Mutations in a minibinder against the GcrA cell cycle regulator

The target was the GcrA cell cycle regulator from Nitrobacteraceae.

Target sequence: MLTWTDRLDAKLLKLKKDGLSFAEIAEKMGITRNMALGRFQRISGVVFPSQLERRRMRAAAAKLKKDTQLRKETEIVKKMKAAIAAGTDKGKAMKQAHLAGATYVTIGAVFGISHVRAYQIANGR

Starting binder sequence: SEEEKEEKKEKVKEQILGVIRGDPKYLDYEFVDERIEMMKDLPFSLEELDELYEAALRAIAKAEDPERKEDLEELRDDIVNIWYARVKELEAAQ

In silico complex, binder last:
Amino acid sequence: MLTWTDRLDAKLLKLKKDGLSFAEIAEKMGITRNMALGRFQRISGVVFPSQLERRRMRAAAAKLKKDTQLRKETEIVKKMKAAIAAGTDKGKAMKQAHLAGATYVTIGAVFGISHVRAYQIANGR
Amino acid sequence: SEEEKEEKKEKVKEQILGVIRGDPKYLDYEFVDERIEMMKDLPFSLEELDELYEAALRAIAKAEDPERKEDLEELRDDIVNIWYARVKELEAAQ
Repeated sequence: MLTWTDRLDAKLLKLKKDGLSFAEIAEKMGITRNMALGRFQRISGVVFPSQLERRRMRAAAAKLKKDTQLRKETEIVKKMKAAIAAGTDKGKAMKQAHLAGATYVTIGAVFGISHVRAYQIANGR
Repeated sequence: SEEEKEEKKEKVKEQILGVIRGDPKYLDYEFVDERIEMMKDLPFSLEELDELYEAALRAIAKAEDPERKEDLEELRDDIVNIWYARVKELEAAQ
């Protein structure tokens, strides 16, 4: 049975600001994770959506961004491949594709390599 | 200060590695999302971000629980996004 005081609230807020998880805060304060989470939401005004709601929101945002980027990257990748076939240096063509707006993830996928390796090749590594 | 940022970077790096390993004290999504947001303003090198990315890939390959795998895939994608933000900063400095 915990009665929240200004002192306990200040301790909760400081521990959260110091980077502790609610599980870690709960252990230090001798309370449950849910008690720490619930009080934090009440005193800070932050409301954490359910995990399901959070996943839905992320998926919707990612789909919109992905669809838009995919259309843009398709033409850039086509031009990159054509340039390589015409004799342009592979690294130069990859850099030009990136500067035109293609991600190194997409560029790497064309050649079966990671985004890091695509970045290295495009920058003369 | 730069020293404080480097110290905070090392702490956040270890926390993200804990998430990748499945440390139960770090698996709340709000904690993970907060750490990801902090990483954007910390002095992670591309090499450090690649190490985290590779660690996430290894954990994804081992994951048997579909929800855990999905969470790791989200983390992987978040690390790639931070990597891209860093690349853009380096390109702008040229």

All structures and binding effects described here were computed predictions rather than measurements.

1. The first design introduced K25->L, E34->A and R35->L into the starting binder, which served as the template. Loop residue K25 lay against target E24 and hydrogen-bonded through its backbone to target S21. In helix 2, E34 formed a salt bridge with target K16, and R35 grazed target G19. The predicted outcome was a large loss of binding, and the template was kept. The variant could not be placed reliably on the target. Replacing charged residues with hydrophobic ones may have suited this polar surface poorly, though no single mutation could be blamed.

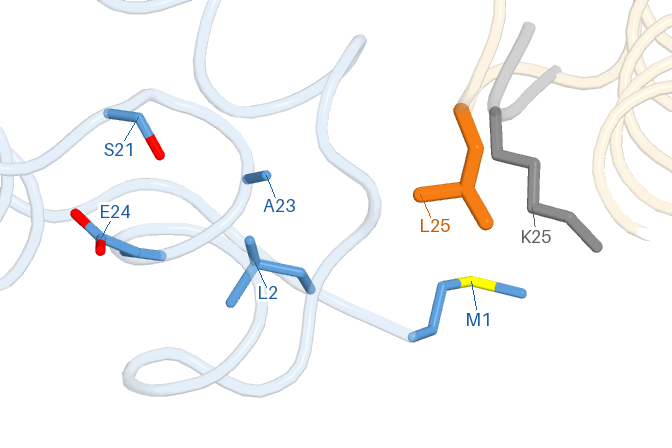
Binder mutation K25->L near target S21, A23 and E24, with the old side chain in gray, the new one in orange and target residues in blue. In every panel, a dashed line is a polar contact in that particular model; some don't hold up in repeat predictions, and the text doesn't count them.

2. E74->G, Y84->F and E91->A all fell in helix 4. E74 paired with target R54 and R58, and E91 hydrogen-bonded to target H98. Y84 rested on target H98, T103 and Y104 and hydrogen-bonded to the Y104 backbone. Together the mutations hurt predicted binding severely and were dropped. No dependable binding arrangement emerged. Each removed a polar group, and glycine tends to destabilize helices, so lost contacts and a weaker helix were both plausible causes.

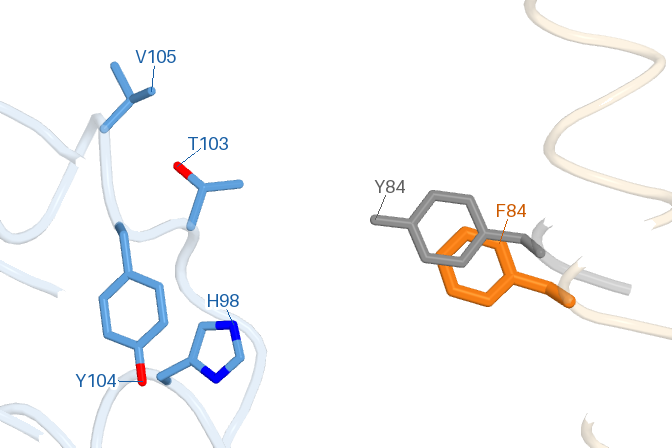
Binder mutation Y84->F beside target H98, T103, Y104 and V105.

3. This design combined Q15->S in helix 1 with E91->Q in helix 4. Q15 hydrogen-bonded to the backbone of target G19, and E91 to target H98. Predicted affinity fell sharply, leaving the template unchanged. Neither new residue kept a stable contact. Binder Y26 and R35 gained contacts, but helix 3 lost its packing on target H115, V116 and Y119. Serine was probably too short to reach G19, and neutral glutamine may have been a weaker partner for the histidine.

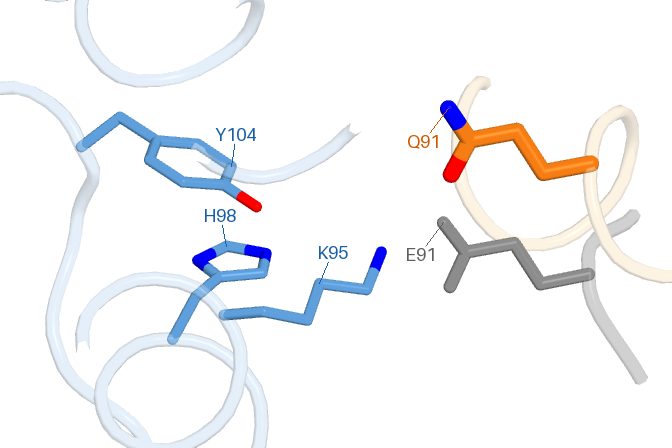
Binder mutation E91->Q beside target K95, H98 and Y104.

4. M38->K altered a helix 2 residue with no lasting target contact, while D50->N altered a helix 3 residue lying against target V116. The modelled grip on the target tightened, and this design became the template. K38 still made no persistent contact, N50 stayed against V116, and binder Y26 gained packing on target E24. A neutral amide may have been easier than a carboxylate to place beside valine, but the contacts did not clearly explain the gain or assign it to either mutation.

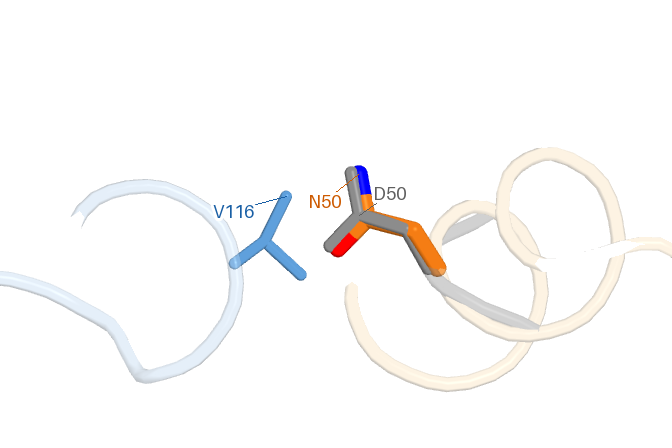
Binder mutation D50->N beside target V116.

5. D71->E lengthened a helix 4 side chain that formed a salt bridge with target R55. Afterward, predicted affinity was about the same, and the template retained aspartate. E71 only brushed target Q51 and R55. This suggested that the salt bridge was not critical, at least while a negative charge remained nearby.

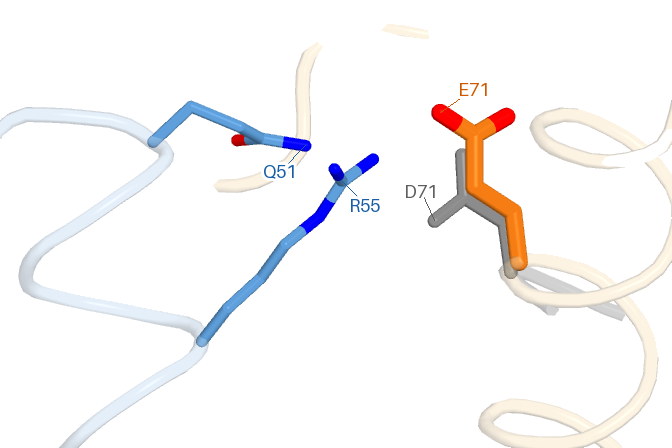
Binder mutation D71->E beside target Q51 and R55.

6. The next design carried K11->Q, Y29->K and E70->R. In helix 2, Y29 packed against target P49, Q51 and R54 and hydrogen-bonded to the P49 backbone. K11 in helix 1 and E70 in helix 4 lightly touched target D18 and R55, respectively. The combination was predicted to be very harmful to binding and was discarded. Its position on the target was uncertain. The likely problems were loss of the tyrosine ring and new positive charges facing the target's arginines.

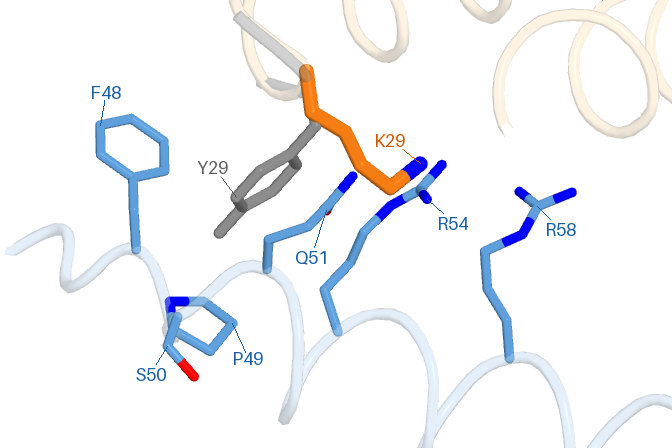
Binder mutation Y29->K, with the variant laid onto the earlier design's pose, beside target P49, Q51, R54 and R58.

7. Y84->E was made alone in helix 4. In the current template, the tyrosine hydrogen-bonded to target H98 and lay against H98 and T103. The computed outcome was a gain in binding, and the mutation joined the template. E84 preserved those contacts and restored the hydrogen bond to the target Y104 backbone seen in the starting design. Binder V87 and K88 also settled against target Y104 and H98, respectively. The site apparently valued a hydrogen-bond acceptor over an aromatic ring, consistent with the phenylalanine in design 2, which had no polar tip.

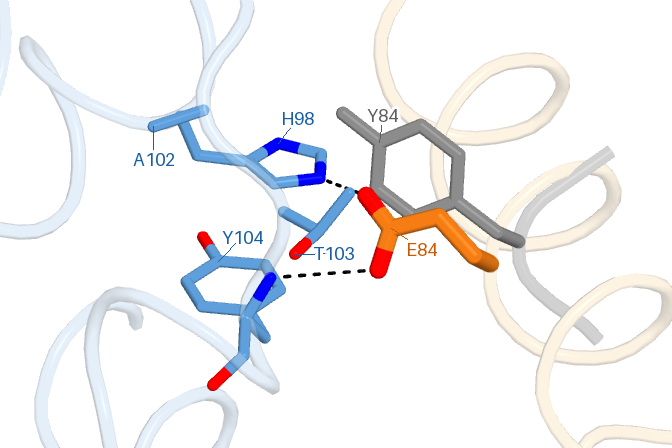
Binder mutation Y84->E beside target H98, A102, T103 and Y104.

8. E34->L in helix 2 accompanied D71->S and E74->P in helix 4. All the old residues formed salt bridges with the target: E34 with K16, D71 with R55, and E74 with R54 and R58. The mutations hurt predicted binding greatly and were not retained. None of the replacements held a contact, the binder shifted, and its Q15 and K25 lost their hold on target G19, S21 and E24. Removing these acids probably weakened attraction to the basic surface, and proline may also have distorted helix 4.

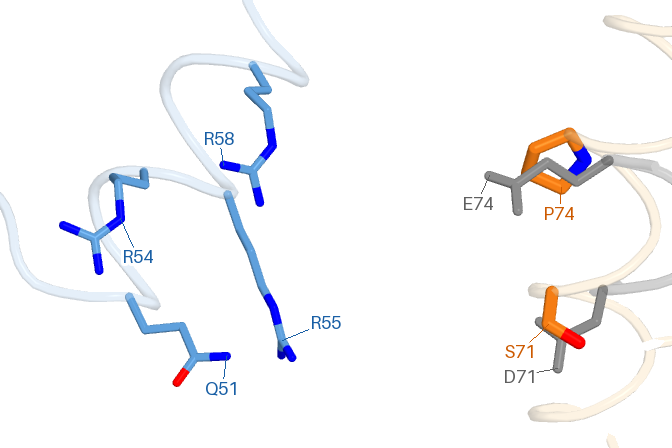
Binder mutations E74->P and D71->S beside target Q51, R54, R55 and R58.

9. F31->N replaced a helix 2 ring that sat on target L20 and S21. Predicted affinity declined, so phenylalanine stayed. N31 still touched S21 and hydrogen-bonded to the backbone of target F22, but no longer covered L20. Binder Y29 lost its packing on target P49, and binder E30 switched its salt bridge from target K16 to R33. The new hydrogen bond apparently could not compensate for the lost hydrophobic packing and the disturbance to neighboring residues.

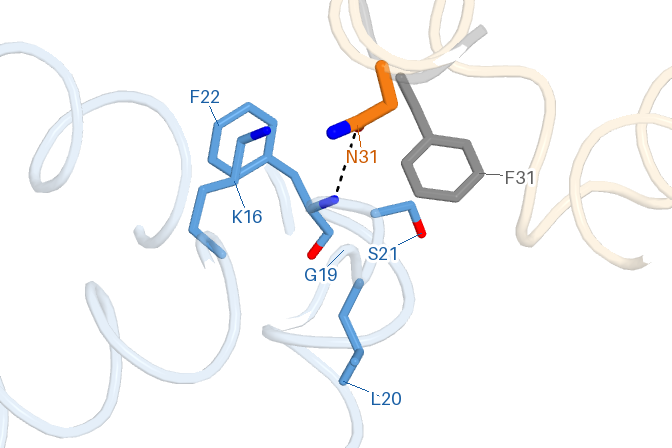
Binder mutation F31->N beside target K16, L20, S21 and F22.

10. Y26->I, Y29->H and K88->Q were introduced together. Loop residue Y26 hydrogen-bonded to and rested on target E24, Y29 engaged target P49, Q51 and R54, and K88 in helix 4 lay against target H98. The predicted grip loosened greatly, and the template stood. I26 made no lasting contact, H29 only skimmed target R54, R55 and R58, and Q88 scarcely reached H98. New salt bridges from binder E30 and E91 to target R33 and K95 did not rescue the design. Both tyrosines may have mattered for their combination of a broad ring and a hydroxyl.

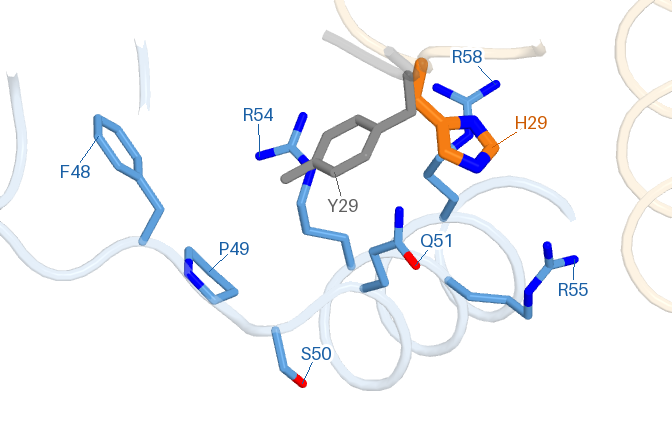
Binder mutation Y29->H beside target P49, Q51, R54, R55 and R58.

11. R35->K in helix 2 was paired with Q94->N at the binder's C terminus. The old residues made only glancing contact with target G19 and K95, respectively. Computed affinity was essentially the same afterward, and neither mutation was adopted. K35 hydrogen-bonded to the G19 backbone, while N94 had no stable partner. Conservative changes at the rim of the interface seemed to matter little, even when they added a hydrogen bond.

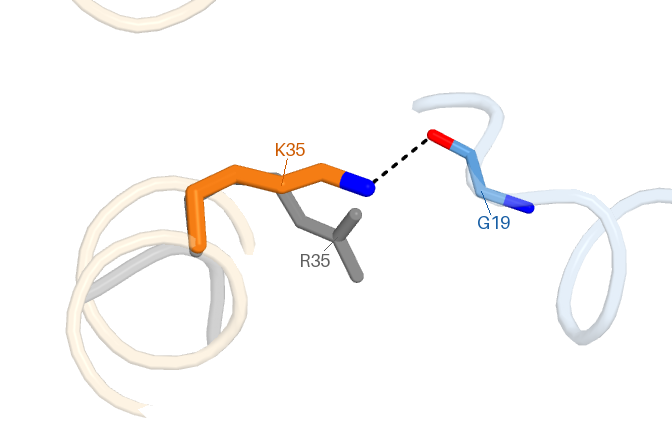
Binder mutation R35->K beside target G19.

12. Y53->L changed a helix 3 residue that packed against target H115. For predicted binding, the mutation was inconsequential, and the template kept tyrosine. The smaller leucine made only slight contact with H115. The ring's packing therefore seemed to contribute little, perhaps because binder W83 also covered that histidine.

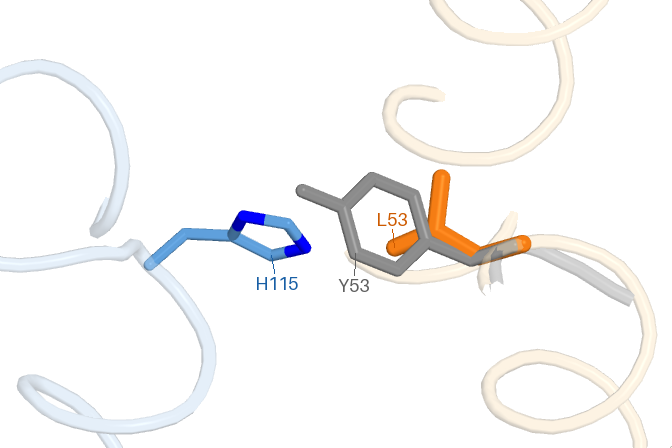
Binder mutation Y53->L beside target H115.

13. This design combined L27->A in the loop before helix 2 with E67->V and N81->D in helix 4. E67 formed a salt bridge with target R55, whereas L27 and N81 had no regular target partners. The predicted outcome was a gain in binding, and all three mutations entered the template. D81 formed a salt bridge with target K65, V67 only grazed R55, and A27 stayed clear of the target. Binder R35 settled against target G19, while binder E34 lost its bridge to target K16. The new pairing with K65 was a plausible source of the gain, although it was never isolated.

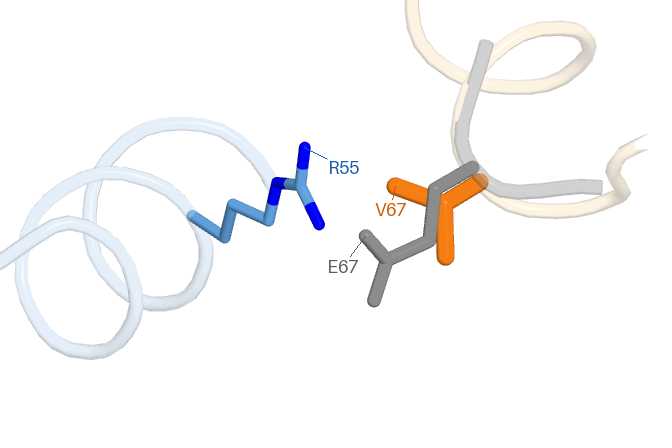
Binder mutation E67->V beside target R55.

14. E30->V in helix 2 was combined with E74->A and D78->E in helix 4. E30 paired with target K16 and lay against target F22 and F48. E74 bridged to target R54 and R58, and D78 to R58. The mutations hurt predicted binding and were set aside. V30 still packed on the phenylalanines and A74 on R58, but their salt bridges were gone, and E78 found no steady partner. Binder E34 and D71 picked up target K16 and R58, while binder D33 lost R58. The substitute pairings apparently could not replace well-positioned acids.

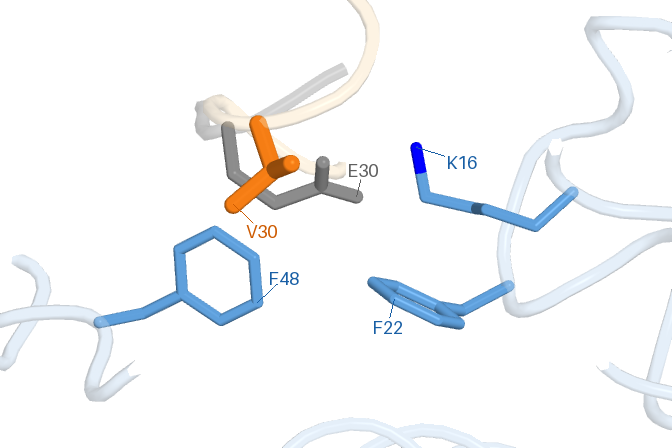
Binder mutation E30->V beside target K16, F22 and F48.

15. Y29->D was made alone, replacing the helix 2 tyrosine that hydrogen-bonded to the target P49 backbone and rested on P49, Q51 and R54. Predicted affinity dropped, and tyrosine was retained. D29 touched only R54, although binder E34 regained its bridge to target K16. Even a charge complementary to the nearby arginines was insufficient. As the designs containing lysine or histidine here had also suggested, the site probably needed tyrosine's reach and flat surface.

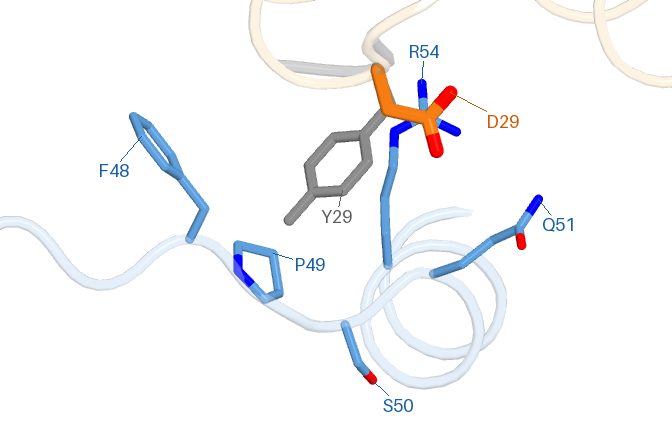
Binder mutation Y29->D beside target F48, P49, Q51 and R54.

16. E30->D in helix 2, E47->R in helix 3 and K88->E in helix 4 were introduced together. E30 contacted target K16, F22 and F48, K88 lay against target H98, and E47 had no consistent contact. The modelled grip loosened greatly, and the template was kept. D30 retained only F48, E88 scarcely touched H98, and R47 remained unengaged, while binder E34 took up the bridge to K16. Aspartate was probably too short to span the site, though the two charge reversals may also have contributed.

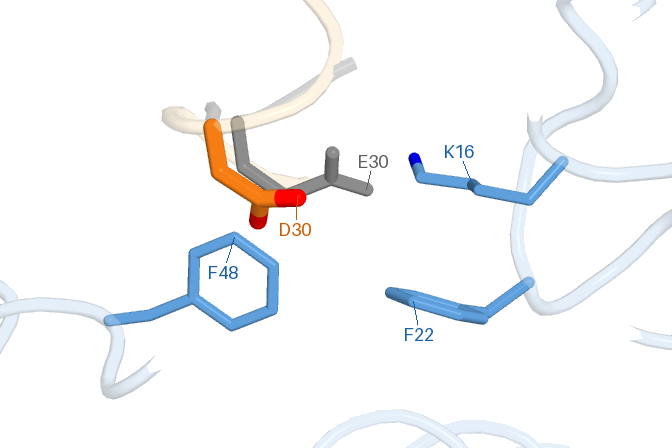
Binder mutation E30->D beside target K16, F22 and F48.

Design 13 was the best overall, carrying L27->A, M38->K, D50->N, E67->V, N81->D and Y84->E. It was predicted to bind far better than the starting design, with a confidently modelled interface.

Final binder sequence: SEEEKEEKKEKVKEQILGVIRGDPKYADYEFVDERIEKMKDLPFSLEELNELYEAALRAIAKAEDPVRKEDLEELRDDIVDIWEARVKELEAAQ

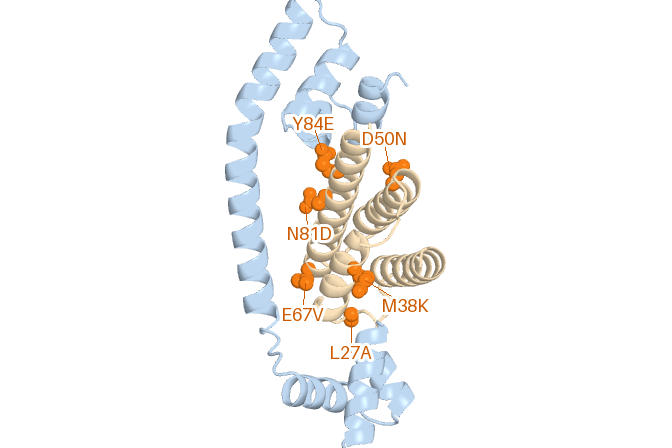
The final complex, with the target in pale blue, the binder in pale orange and side chains that differ from the start as orange spheres.

The predictions favored an interface carried mainly by binder helices 2 and 4. Single mutations gave the clearest evidence: tyrosine at binder position 29 against target P49, Q51 and R54, phenylalanine at 31 over target L20, and glutamate at 84 beside target H98 and the Y104 backbone. Binder W83 packed against target Y104, H115, V116 and Y119, but was never varied.

Combined mutations, less conclusively, favored acids facing the target's basic residues: binder E30 toward target K16, E74 and D78 toward the R54 and R58 patch, and D81 toward K65. They also supported keeping binder Q15, Y26, K88 and E91. Binder positions 35, 53, 71 and 94 tolerated modest changes, and the salt bridges from binder E34 and E67 appeared dispensable. The predictions argued against smaller polar replacements for the rings at 29 and 31, shortening E30, adding positive charge opposite the target's arginines, and replacing E74 with uncharged residues, especially helix-breaking glycine or proline.